The target is the flagellar export chaperone FliS from Gammaproteobacteria.

Target sequence: MLIAGAQDRIAEARGAMERQQVARQGELVGKAISIVDNLRVSLDHSKGGELAGNLGDLYDYMQRRLVEANATSDPAILAEVHGLLGTVREGWEAIPAEFRHSAT

Starting nanobody, numbered sequentially along the chain: QVQLVESGGGSVQAGGSLRLSCAASGNTSSLRVMGWFRQGPGKEREGVASIMVFFGPAYYTDSVKGRFTISQDNAKNTIYLQMNSLKPEDTAMYFCAGAREFGYGAVDESDYDYWGRGTQVTVSS

All structures and binding changes here are computed predictions, not measurements.

Would you call the nanobody's F54L variant a gain or a loss for predicted binding? Prediction: seemingly neither, a wash. In CDR2, F54 lies against the target's E50, L51 and N54, whereas the smaller leucine reaches only N54. Giving up E50 and L51 makes little difference, which suggests that the ring's extra reach contributes little. The starting design remains the current lead.

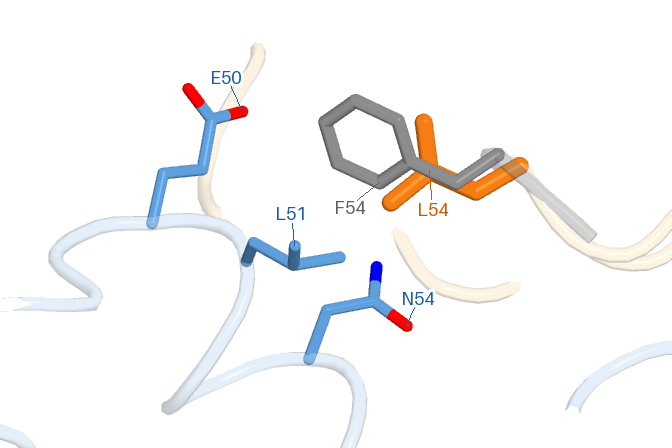
F54L beside target E50, L51 and N54, with the old side chain gray, the new one orange and target residues blue. The close-ups each come from a single predicted structure, whose polar contacts are dashed; only those that persist from model to model count as bonds in the text.

Does F55W make the nanobody a weaker binder of FliS? Prediction: no, a stronger one. F55, also in CDR2, rests against the target's N54, L55, L58 and V88. Tryptophan keeps the nonpolar contacts with L55, L58 and V88, extends to T87 and forms a hydrogen bond with N54. Its larger ring system probably covers this hydrophobic patch more fully, while its ring NH offers a donor that phenylalanine lacks. This variant becomes the current lead.

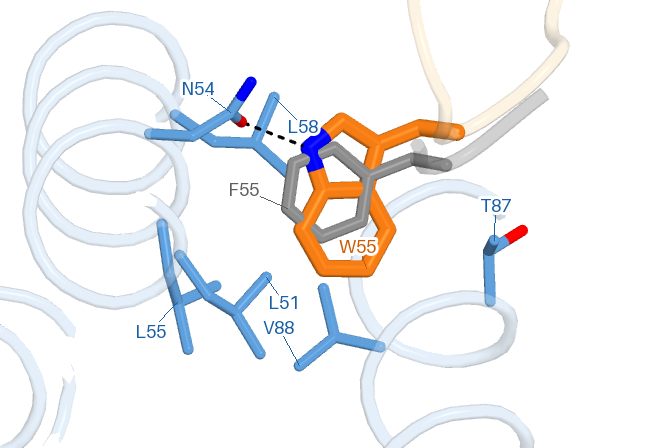
F55W with target L51, N54, L55, L58, T87 and V88.

Should you expect R32H to boost binding? Prediction: no, expect a decline. R32 in CDR1 lies along the target's N54 and D57 and forms a salt bridge with D57. Histidine still touches both and hydrogen bonds to them, but the salt bridge is gone. A shorter, mostly neutral side chain appears to be a poor substitute for a positive charge beside this aspartate. The current lead keeps R32.

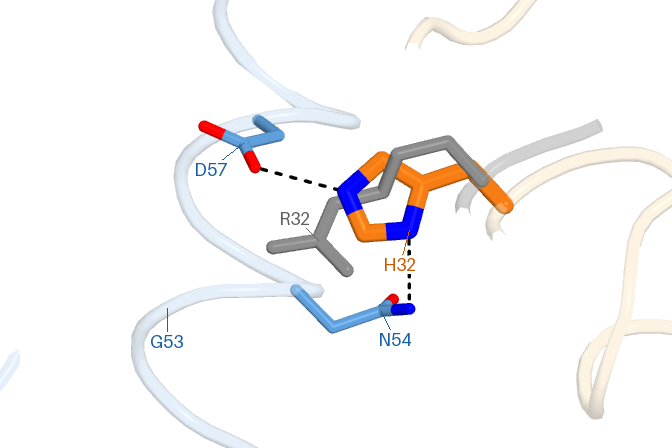
R32H with target G53, N54 and D57.

Is the variant combining V33T and W55F a gain or a loss? Prediction: seemingly a loss. Nanobody position 33 in CDR1 has no consistent contact with FliS as either valine or threonine. Phenylalanine at 55 touches the target's N54, L55 and L58, but loses T87, V88 and the hydrogen bond to N54. New hydrogen bonds appear elsewhere, from the nanobody's R32 to target N54 and through a backbone interaction between its Y104 and target Y61. The decline fits with undoing the earlier tryptophan gain, although V33T may contribute. Neither substitution is kept.

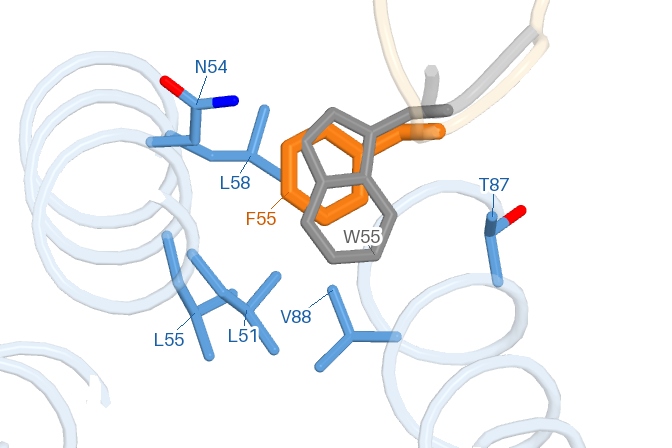
W55F with target L51, N54, L55, L58, T87 and V88.

Does F102Q weaken binding? Prediction: yes, it is much weaker. F102 in CDR3 sits against the target's D57, L58 and Y61, and with glutamine the model cannot place the nanobody reliably. There are no trustworthy new contacts to compare, but a flexible, polar amide is plausibly ill suited to the leucine and tyrosine surface that the ring covers. F102 stays.

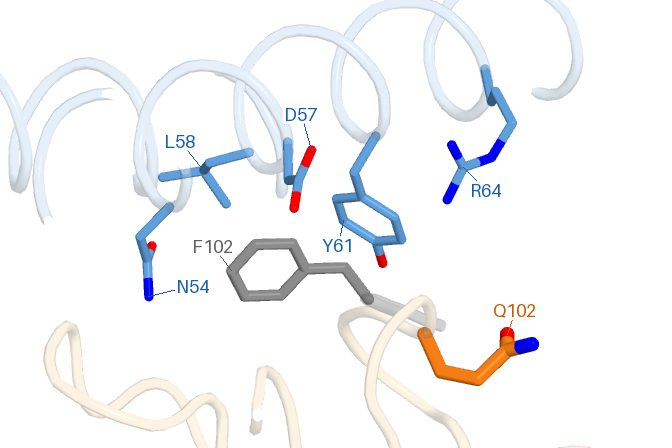
F102Q laid onto the earlier design's pose, with target N54, D57, L58, Y61 and R64.

Should you expect S29Y together with F102Y to improve binding? Prediction: no, expect a steep decline. In the current lead, S29 of CDR1 touches the target's E50, while F102 meets D57, L58 and Y61. The variant has no dependable binding arrangement. Tyrosine adds considerable bulk at 29 and a hydroxyl at 102, where there may be neither room nor a partner for it. Either could be responsible, and both are discarded.

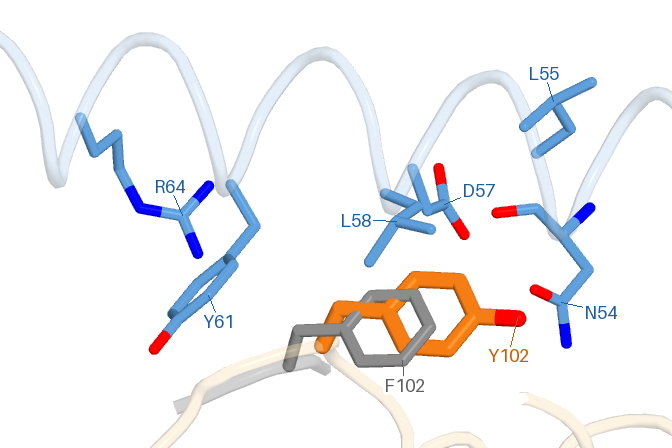
F102Y laid onto the earlier design's pose, with target N54, L55, D57, L58, Y61 and R64.

In your view, is F102I a gain or a loss? Prediction: seemingly a loss. Isoleucine preserves the contacts with the target's L58 and Y61 and shows a backbone hydrogen bond to R64, but no longer touches D57. It fares less badly than glutamine, yet being hydrophobic seems insufficient here: a branched side chain probably cannot cover the surface as the flat ring does. The current lead is unchanged.

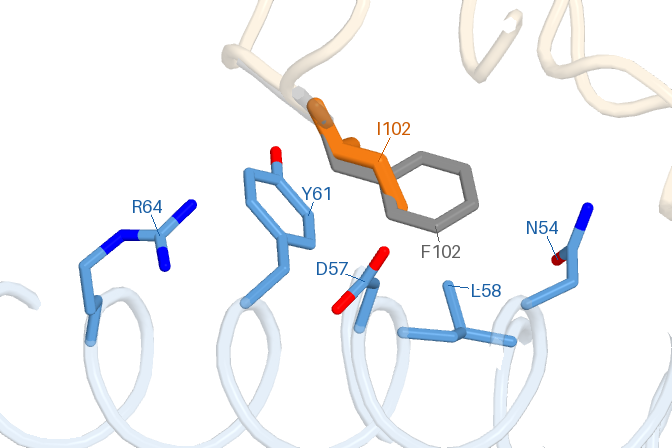
F102I with target N54, D57, L58, Y61 and R64.

Does R32S make this nanobody a weaker binder? Prediction: yes, far weaker. Arginine's contacts with the target's N54 and D57 give way to a complex too uncertain to interpret. Serine has neither the length nor the charge to reproduce the salt bridge, and it may fare worse than histidine because it also offers little surface for contact. R32 is retained.

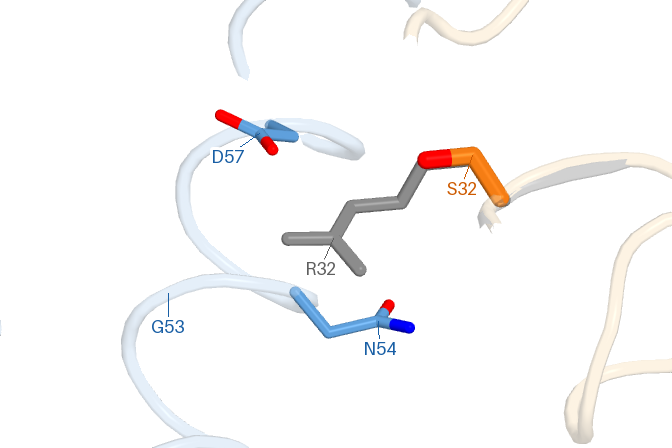
R32S laid onto the earlier design's pose, with target G53, N54 and D57.

Should you expect G103F with D111E to boost binding? Prediction: yes, a boost is likely. Both positions are in CDR3. Residue 103 only grazes the target's Y61, whether glycine or phenylalanine, and residue 111 has no lasting contact before or after. The contacts therefore do not explain the gain. Replacing a flexible glycine might steady the loop, but that is conjecture, and neither substitution can be credited alone. Both enter the current lead.

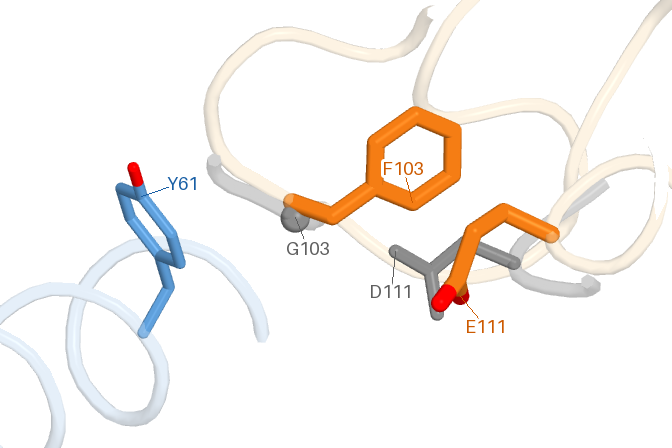
G103F and D111E, with target Y61.

Would you judge L31V plus F102L a gain or a loss? Prediction: seemingly a large loss. L31 in CDR1 just brushes the target's N54, while F102 in the current lead touches N54, D57, L58 and Y61. With both replaced, the nanobody's placement becomes uncertain. Losing the ring is a plausible cause, given the glutamine and isoleucine results, though L31V could also disturb its own loop. Neither is carried forward.

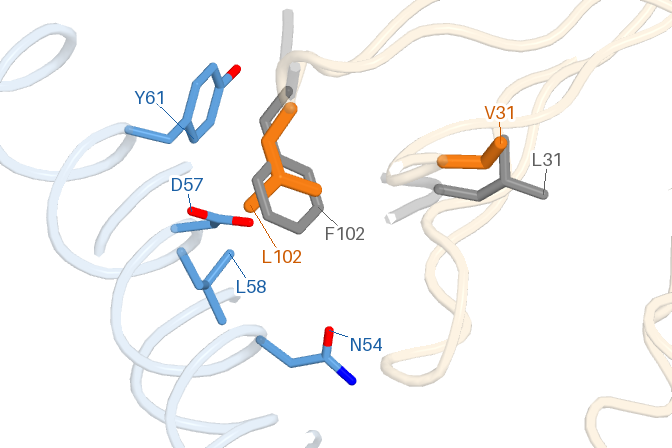
F102L and L31V, with target N54, D57, L58 and Y61.

Does F103T weaken binding? Prediction: no, binding is about the same. Threonine, like phenylalanine, makes only glancing contact with the target's Y61. Since a small polar residue serves about as well, the earlier gain is unlikely to depend on an aromatic ring at 103. It could still come from removing glycine or from D111E. The current lead keeps F103.

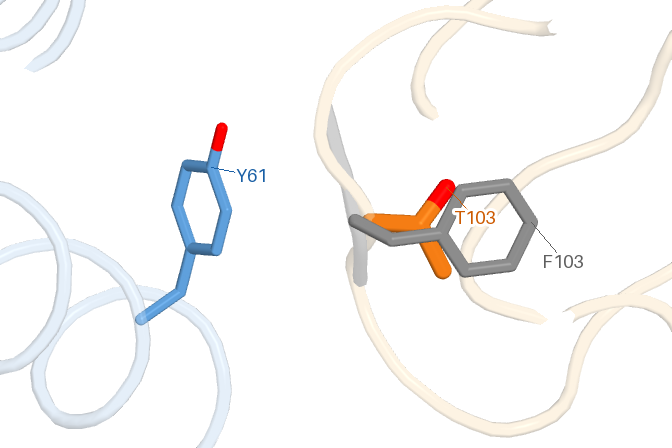
F103T with target Y61.

Should you expect R32N to strengthen binding? Prediction: no, expect a sharp decline. Asparagine hydrogen bonds to the target's N54 and D57, but loses both the salt bridge and arginine's close packing against them. A contact gained between the nanobody's F54 and target N54 does not make up the difference. As with histidine, neutral hydrogen bonds seem unable to replace a long, charged side chain. R32 stays in place.

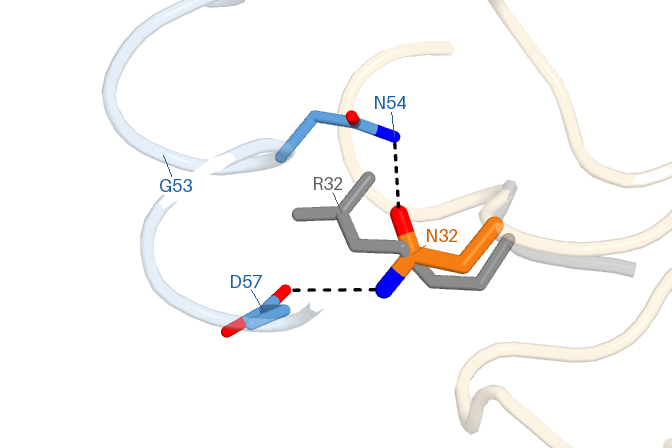
R32N with target G53, N54 and D57.

Is the variant with Y104P and V107T a gain or a loss, would you say? Prediction: seemingly a gain. In CDR3, Y104 touches the target's E80, whereas proline settles against Y61 and R65. Position 107, in the same loop, has no regular contact in either form. Proline's compact ring may fit well against the target tyrosine while restraining the loop, although an indirect effect of V107T cannot be excluded. The current lead takes on both.

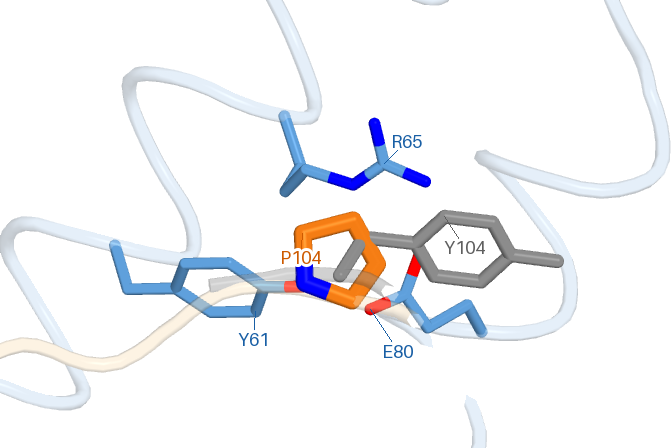
Y104P with target Y61, R65 and E80.

Do R32Y and W55T together make a weaker binder? Prediction: yes, much weaker. In the current lead, R32 pairs with the target's D57, and W55 spans L51, L55, L58, T87 and V88 while hydrogen bonding to N54. The variant yields no credible docked arrangement. Tyrosine removes the charge and threonine removes most of the hydrophobic surface, so both may hurt, in unknown shares. Both are dropped.

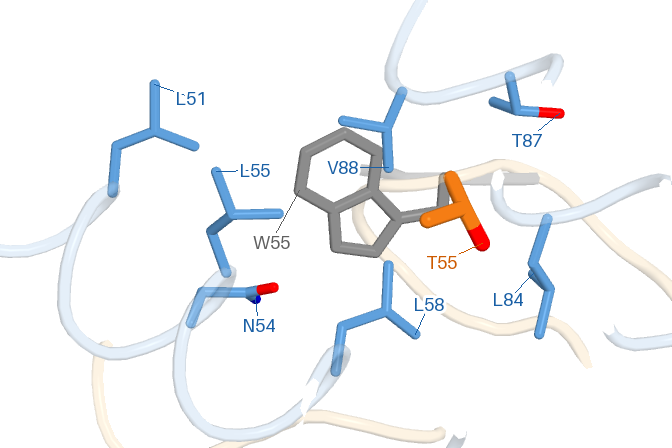
W55T laid onto the earlier design's pose, with target L51, N54, L55, L58, L84, T87 and V88.

Should you expect W55F with P104Y to boost binding? Prediction: no, expect a decline. Phenylalanine at 55 touches the target's L51, N54, L55, L58 and V88, but gives up T87 and the hydrogen bond. Tyrosine at 104 returns to target E80, leaving Y61 and R65, and the nanobody's M52 gains contact with target L84. Both substitutions restore starting residues, so the result is consistent with the value of W55 and P104 without separating their contributions. The current lead stands.

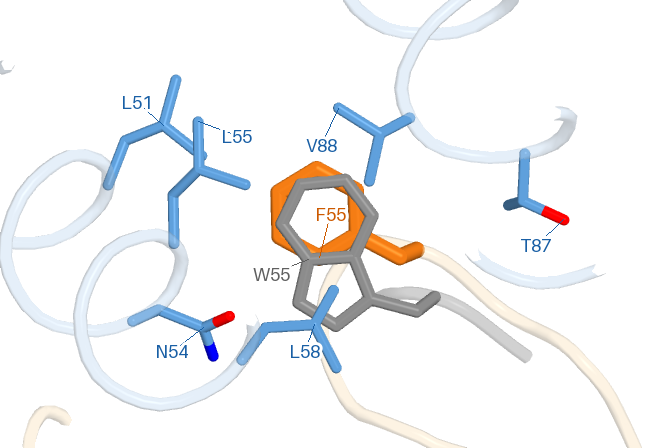
W55F with target L51, N54, L55, L58, T87 and V88.

Would you call R32L with W55F a gain or a loss? Prediction: seemingly a large loss. The model finds no convincing way to seat this variant on FliS. Leucine cannot form arginine's salt bridge with target D57, and phenylalanine cannot supply tryptophan's hydrogen bond to target N54. Other designs with F55 do retain an interface, which points toward R32L or the combination as the cause of the collapse. Neither substitution is adopted.

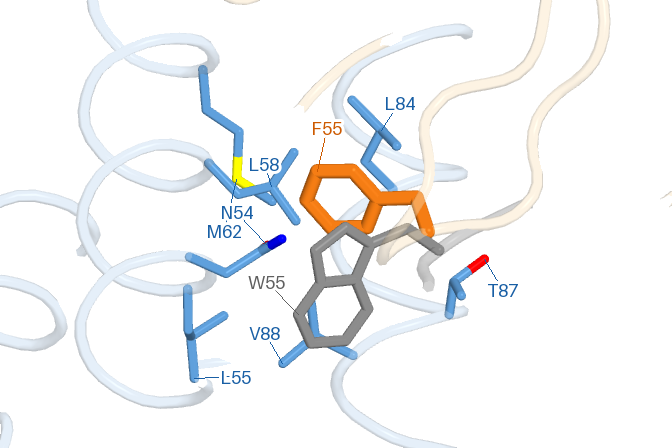
W55F laid onto the earlier design's pose, with target N54, L55, L58, M62, L84, T87 and V88.

The best design overall carries F55W, G103F, Y104P, V107T and D111E. It is predicted to bind far better than the starting nanobody, and its interface is modelled with confidence.

Final sequence: QVQLVESGGGSVQAGGSLRLSCAASGNTSSLRVMGWFRQGPGKEREGVASIMVFWGPAYYTDSVKGRFTISQDNAKNTIYLQMNSLKPEDTAMYFCAGAREFFPGATDESEYDYWGRGTQVTVSS

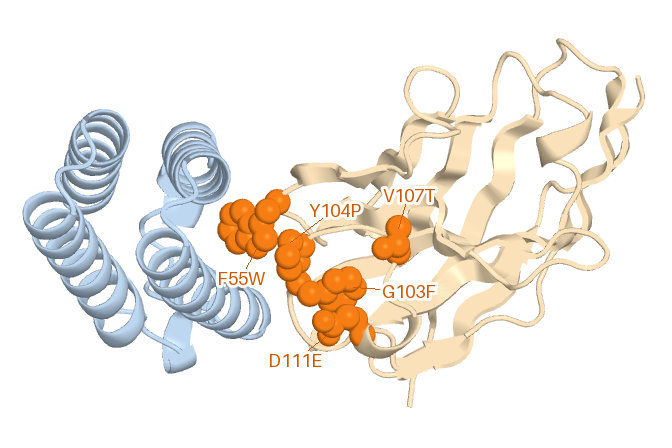
The whole final complex, with the target pale blue, the nanobody pale orange and the side chains that differ from the start as orange spheres.

On this helical face of FliS, the predictions favor a charged anchor alongside well-fitted rings. Nanobody position 32 wants arginine, long and positive enough to pair with target D57 and lie along N54. Position 55 does best with tryptophan, covering target L51, L55, L58, T87 and V88 and hydrogen bonding to N54. Position 102 favors phenylalanine against target D57, L58 and Y61. Proline at 104, against target Y61 and R65, also looks useful, though it is never tested alone.

Around this core, the nanobody's S29 touches target E50, M52 touches target Y61, P57 meets target L84, and Y59 hydrogen bonds to target E80. Nanobody positions 54 and 103 appear more forgiving, accepting leucine and threonine respectively, while 107 and 111 have no demonstrated contact role. The predictions argue against neutral replacements at 32, even ones that hydrogen bond, against smaller side chains at 55, and against trading the ring at 102 for a polar or branched side chain.